Nanobody variants against a Sphingomonas DUF6883 domain-containing protein

Target, a DUF6883 domain-containing protein from Sphingomonas: MIGLPGIRVVEIAKVEAYLLNRDHPTGRAKATFFGRFGYDSSDPIAFAVALDRHGATRPIVRTSSNAYGIKHEVRCSLETPDGRNPCIVTIWLQPDGEAGCRLVTAYPADHR

Starting nanobody, numbered sequentially along the chain: QVQLVESGGALVQPGGSLRLSCAASGFSVRNNDMRWYRQAPGKEREWVAAIGANSGGTTYEDSVKGRFTISRDDARNTVYLQMNSLKPEDTAVYYCAALIARYDKRRGELRFQDHWGQGTQVTVSS

This is the structural model for those sequences.
Amino acid sequence: MIGLPGIRVVEIAKVEAYLLNRDHPTGRAKATFFGRFGYDSSDPIAFAVALDRHGATRPIVRTSSNAYGIKHEVRCSLETPDGRNPCIVTIWLQPDGEAGCRLVTAYPADHR
Amino acid sequence: QVQLVESGGALVQPGGSLRLSCAASGFSVRNNDMRWYRQAPGKEREWVAAIGANSGGTTYEDSVKGRFTISRDDARNTVYLQMNSLKPEDTAVYYCAALIARYDKRRGELRFQDHWGQGTQVTVSS
Repeated sequence: MIGLPGIRVVEIAKVEAYLLNRDHPTGRAKATFFGRFGYDSSDPIAFAVALDRHGATRPIVRTSSNAYGIKHEVRCSLETPDGRNPCIVTIWLQPDGEAGCRLVTAYPADHR
Repeated sequence: QVQLVESGGALVQPGGSLRLSCAASGFSVRNNDMRWYRQAPGKEREWVAAIGANSGGTTYEDSVKGRFTISRDDARNTVYLQMNSLKPEDTAVYYCAALIARYDKRRGELRFQDHWGQGTQVTVSS
């Protein structure tokens, strides 16, 4: 299956306070990475849109269940302002009993 | 109130070209992400191409990259898909979609949902 269908939700606090927050204790490496490609906290809406586009248009490469619902892993090319379009993973959760998915996190795809 | 109407689908020979149109009403194509999807018989609907709001860029599914071009005409409020070097595996119903984002201020969330047209049939066969 290519791309997540239906409603996709991105929490603005997750973008501002975590994924683009260079001072976050566990998220700053992610914020540094995304910042190199042109996404920073000055325009969190642009990043949220890019993450939605990634979830909607890139392949679902893994689906698994956990205590909260069904997780979907989406991979690779993220559209970025600088055009380099790095390979990333976005993780989305479809909670039990709900039709839509919510962004859990995003991070660079593995290189060694 | 949001309406999308596709047109331009036809029967063409392999190697041929078509241009699909998607006329929009109830919103501005300039201000919204616009996409094309396709659905072949017996298969799930798949993403084909996207064009971002305003000066946003274009993106393409790997199998159509270099052959298909998405564009828009803000004055006519219309999105296009130019399809070149058509192959039998491009046979499908093609759908135009608009990405509508709504802010839910109670939850601090952007909610994204696509709206769809009725589709236009493209058949690539000898």

The structures and the effects of each swap are computed predictions, not measurements.

1. D33E/G52L is expected to be a stronger binder than the starting design and becomes the baseline. In CDR1, the longer E33 keeps the salt bridge to target R53 and now also lies against it. In CDR2, L52 only grazes R53, as glycine did. Binder Y37 and T59 gain hydrogen bonds to the target's A56 backbone and E79, respectively. Neither swap can be credited alone.

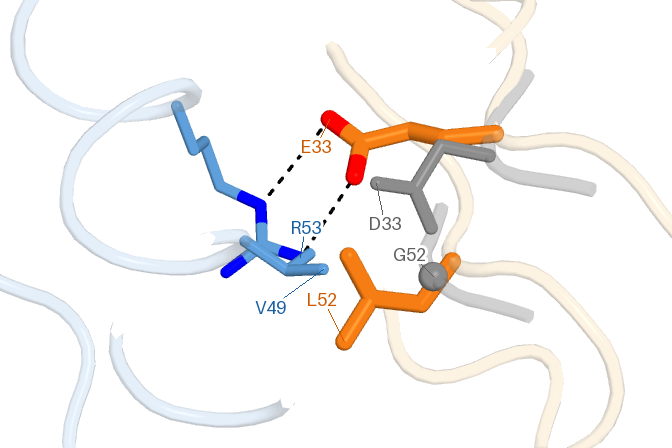
D33E/G52L near target V49 and R53, with old side chains in gray, new ones in orange and target residues in blue. Each close-up shows one of several predicted models, with close polar atoms joined by dashes; the discussion ignores those that don't recur across predictions.

2. F112Y is predicted to bind far more weakly than the baseline. F112, in CDR3, forms a backbone hydrogen bond with target R8 and nests among R8, V10, V49 and D52. The variant cannot be placed reliably, which suggests that this partly hydrophobic site does not accommodate an added hydroxyl.

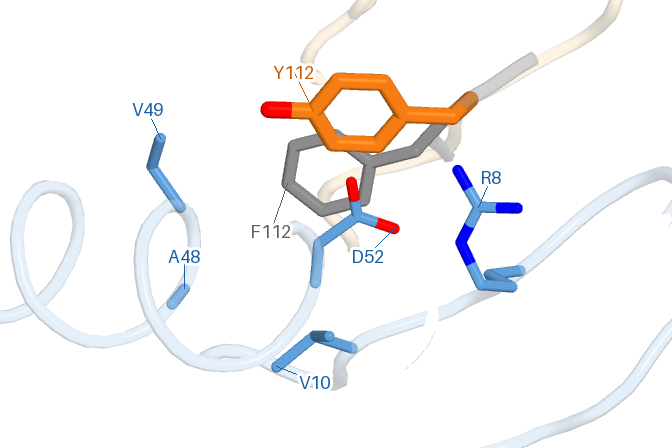
F112Y among target R8, V10, V49 and D52.

3. E109V/D114L gives a much poorer predicted binder, with no dependable pose. These CDR3 swaps remove two salt bridges, from E109 to target R102 and from D114 to target R8. They also remove a like-charge pairing between E109 and target E11, but any relief appears insufficient.

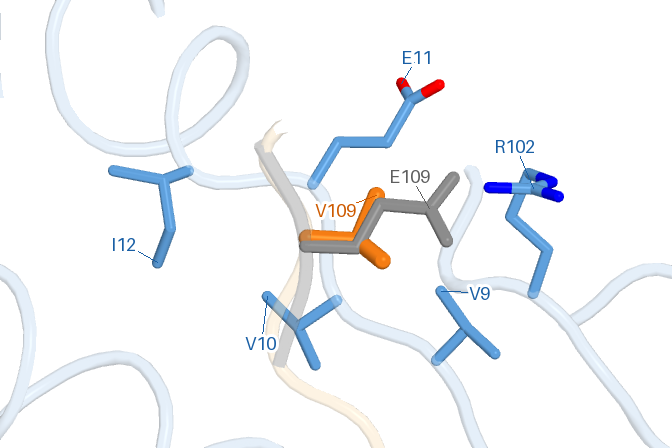
E109V beside target V9, E11 and R102.

4. L110F/F112M/D114P is expected to be a far weaker binder. In the baseline, L110 pairs its backbone with target V10 and rests on I12 and I45. The variant enlarges that side chain while giving up the F112 ring and the D114 salt bridge. Its placement is uncertain, and the three effects cannot be separated.

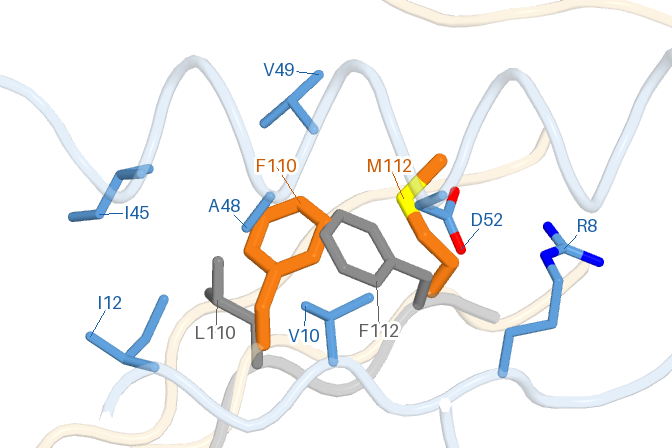
L110F and F112M with target V10, I12, I45 and V49.

5. With L52E/R111V/F112K, the nanobody is predicted to bind much more weakly and has no well-defined position on the target. Binder L52 and R111 make only glancing contacts in the baseline. The likeliest cause is therefore the charged lysine replacing a ring next to target V10 and V49, though that swap is not isolated.

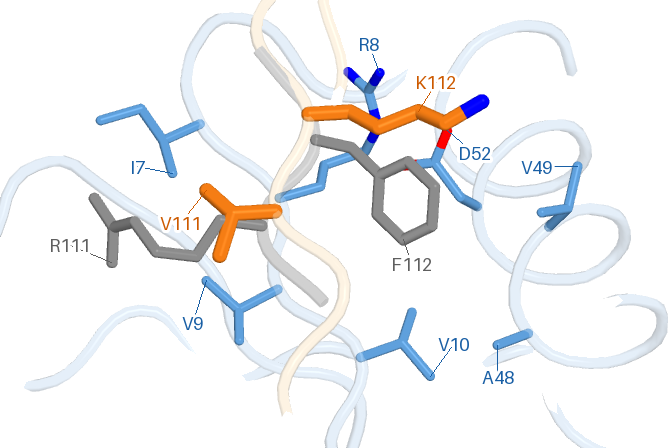
F112K and R111V near target I7, R8, V9, V10 and V49.

6. G57R is a better predicted binder and becomes the baseline. Glycine at this CDR2 position has no lasting contact with the target, whereas arginine reaches E79 in a target loop and forms a salt bridge. The gain plausibly comes from adding a complementary charge where there is no contact to lose.

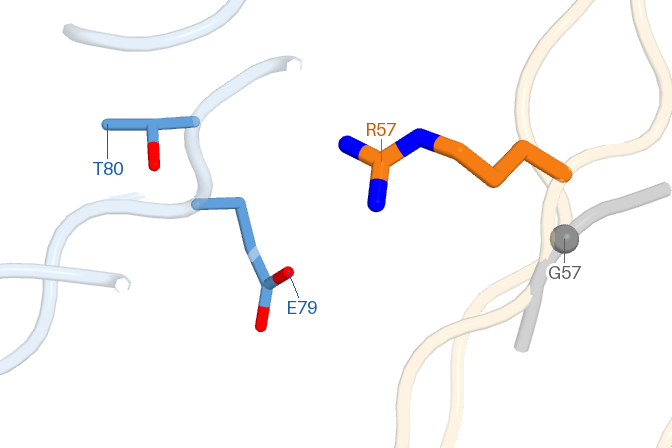
G57R beside target E79 and T80.

7. D114W is expected to be a much weaker binder. Tryptophan lies against target A56 but gives up the salt bridge to R8. Binder R35 also loses its bridge to target D52 and its proximity to R8, and binder Y37 loses its hydrogen bond to A56. The bulky neutral ring seems to unsettle a wider polar network.

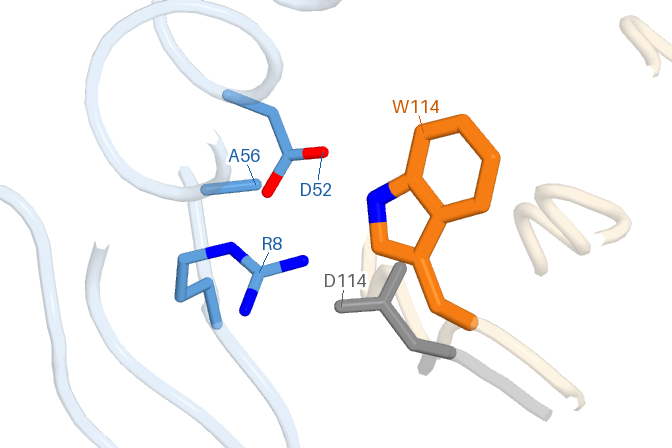
D114W with target R8, D52 and A56.

8. R111S is predicted to bind about as tightly as the baseline, which stays in place. This CDR3 arginine leans on target V9 but sits near the like charge of R102, while serine only brushes I7, R8 and V9. Lost packing and relieved repulsion may cancel, or both may matter little.

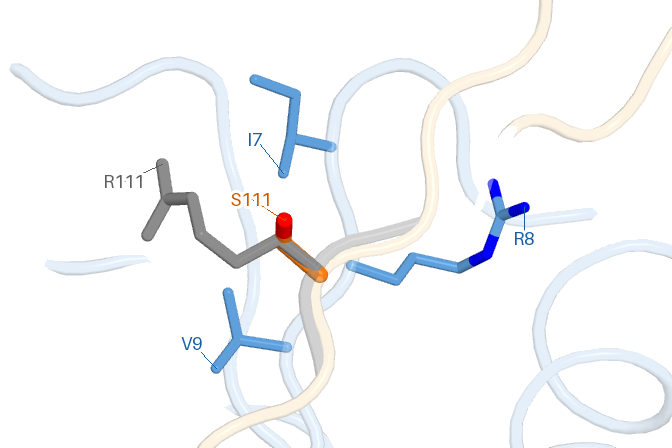
R111S along target I7, R8 and V9.

9. E33Y/F112R/D114E makes a far poorer predicted binder, whose contacts cannot be assigned with confidence. Position 114 stays acidic, but position 33 loses the charge that pairs with target R53. Arginine at 112 also brings a charge to the site beside target V10 and V49. Any of the three swaps could contribute.

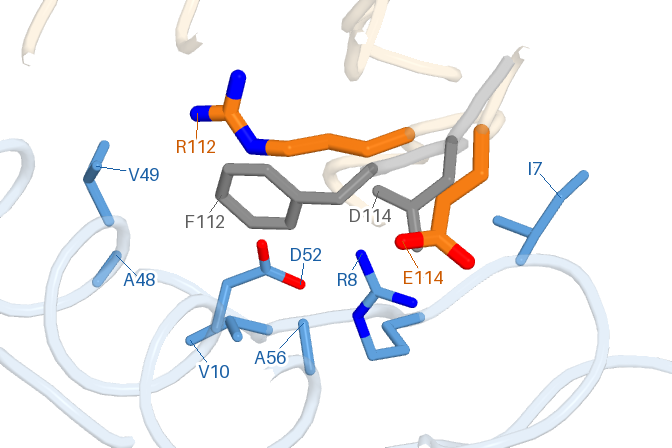
F112R and D114E near target R8, V10, V49 and D52, with the variant laid onto the baseline's pose.

10. T59E is predicted to bind more weakly. The CDR2 threonine sits against target E79 and hydrogen-bonds to it. Glutamate gains a salt bridge to target R58, but replaces that hydrogen bond with a close pairing of negative charges. The new bridge apparently does not repay the cost.

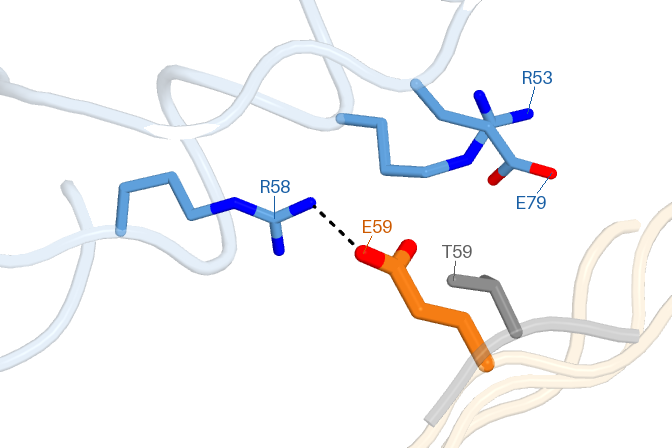
T59E among target R53, R58 and E79.

11. G108L/E109K/D114H is expected to be a far weaker binder and yields no reliable pose. G108, in CDR3, forms a backbone hydrogen bond with target I12 that a side chain might disturb. The other swaps remove the acids that pair with target R102 and R8, so the cause remains ambiguous.

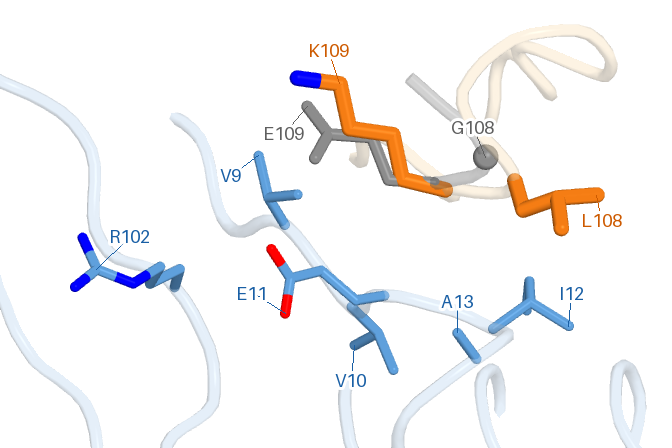
E109K and G108L near target V9, E11, I12 and R102.

12. R35W is a much poorer predicted binder. This CDR1 arginine lies near the like charges of target R8 and R53, yet bridges to D52 and touches T57. Tryptophan rests on target A56 and T57, and binder L99 gains contact with D52. The lost salt bridge seems to outweigh both the added packing and the reduced repulsion.

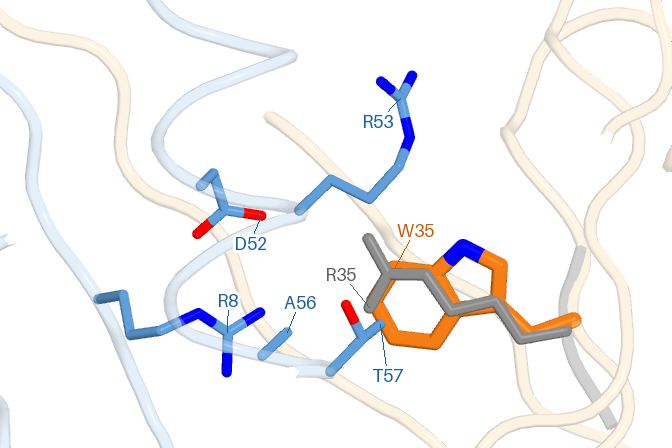
R35W with target R8, D52, R53, A56 and T57.

13. G108Y/F112K is predicted to bind far more weakly, with no trustworthy placement. Lysine again replaces the ring that sits against target V10 and V49. The result fits a need for phenylalanine there, but leaves the separate effect of tyrosine at binder position 108 unknown.

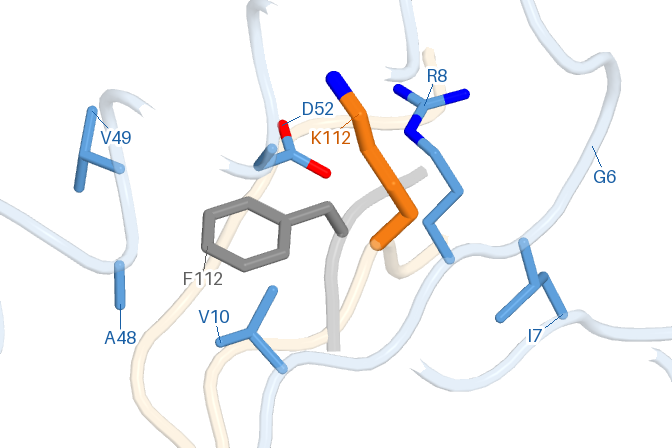
F112K among target R8, V10, V49 and D52.

14. L52F/L99V/E109L is expected to be a much stronger binder, and all three swaps enter the baseline. F52 extends its predecessor's contact with target R53 to E79, while V99 in CDR3, like leucine, only skims target R8 and D52. L109 stays against target V9 and E11, shedding both the repulsion from E11 and the bridge to R102. Binder D114 gains packing and a backbone hydrogen bond with target G6, while F112 no longer rests on R8 and binder R35 is no longer close to R53. Broader packing and less repulsion may both help, but no swap is isolated.

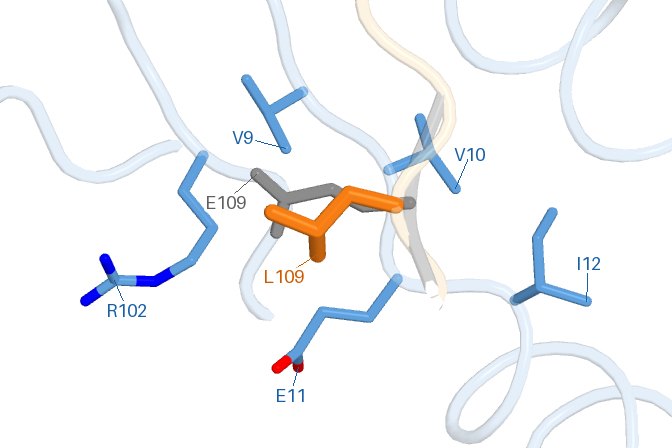
E109L beside target V9, E11 and R102.

15. E33W/L109Y/D114Q gives a far poorer predicted binder. W33 spreads over target R53, A56 and T57 without a salt bridge, and Y109 keeps leucine's contacts. Q114 merely grazes target G6, losing the hydrogen bonds there and the bridge to R8. Binder R35 also parts from target D52 and T57. Extra aromatic surface appears to be a poor substitute for these charge pairs.

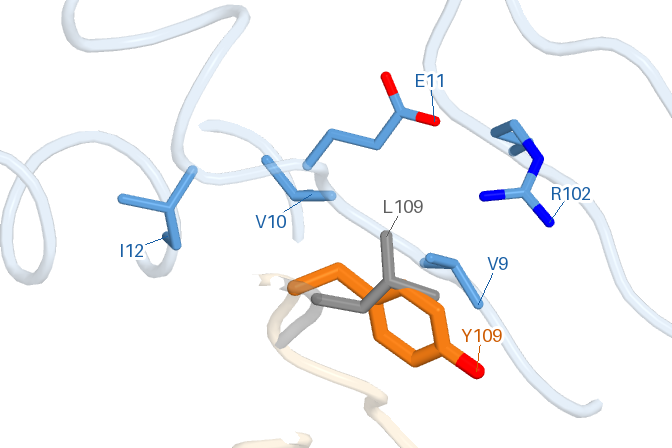
L109Y beside target V9, E11 and R102.

16. L110Y leaves predicted binding essentially unchanged and is not carried forward. Tyrosine keeps the backbone hydrogen bond with target V10 and the contacts with I12 and I45, and also reaches A48. The site seems to have room for a ring without rewarding it.

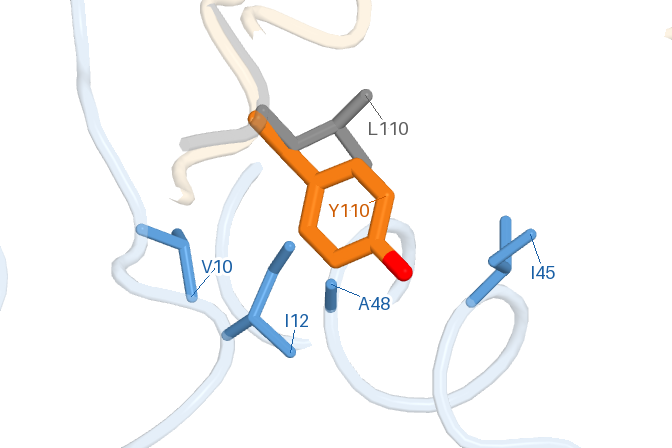
L110Y with target V10, I12, I45 and A48.

17. F52I is predicted to bind more weakly, so phenylalanine stays. Isoleucine still meets target R53 but no longer reaches E79, and binder R57 loses its hydrogen bond to the backbone of target T80. The broad ring probably spans R53 and E79 better than a branched side chain and may help position R57.

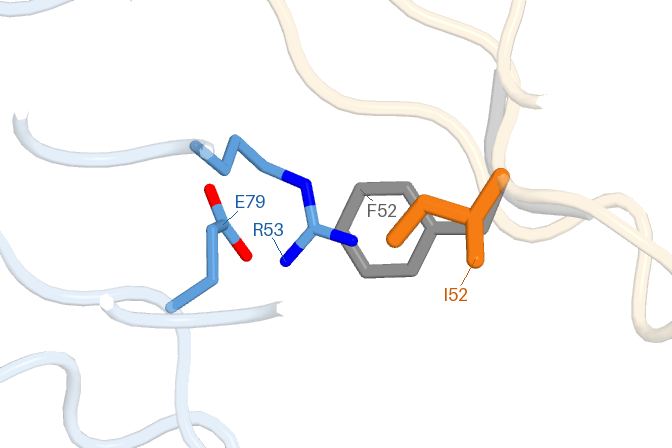
F52I near target R53 and E79.

The best design overall is variant 14, which carries D33E/G52F/G57R/L99V/E109L and is predicted to bind far more tightly than the start, with a confidently modelled interface: QVQLVESGGALVQPGGSLRLSCAASGFSVRNNEMRWYRQAPGKEREWVAAIFANSGRTTYEDSVKGRFTISRDDARNTVYLQMNSLKPEDTAVYYCAAVIARYDKRRGLLRFQDHWGQGTQVTVSS

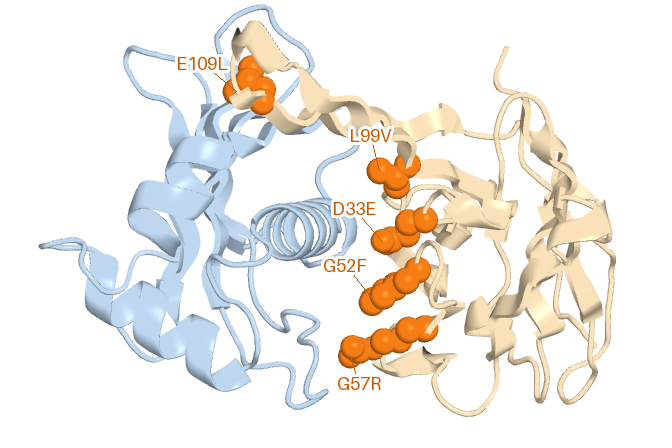
The final complex, with the target in pale blue, the binder in pale orange and the side chains that differ from the start as orange spheres.

The predictions favor a CDR3 that runs along the target's I7–E11 strand, with binder positions 108, 110, 112 and 114 making backbone hydrogen bonds to target I12, V10, R8 and G6. They favor phenylalanine at 112, where even tyrosine is costly, and aspartate at 114 facing target R8. Position 110 accepts leucine or tyrosine, and 111 tolerates serine. The best design has glycine at 108 and leucine at 109, though neither position is varied alone.

Outside CDR3, the favored binder matches charges: E33 with target R53, R35 with target D52, and R57 with target E79. Phenylalanine at binder position 52 and a neutral hydrogen-bonding threonine at 59 complete the patch around E79, while framework Y37, E44, E46 and W47 add contacts. The predictions argue against adding polarity or charge at 112, placing an acid at 59, and trading the salt bridges at 35 or 114 for aromatic bulk.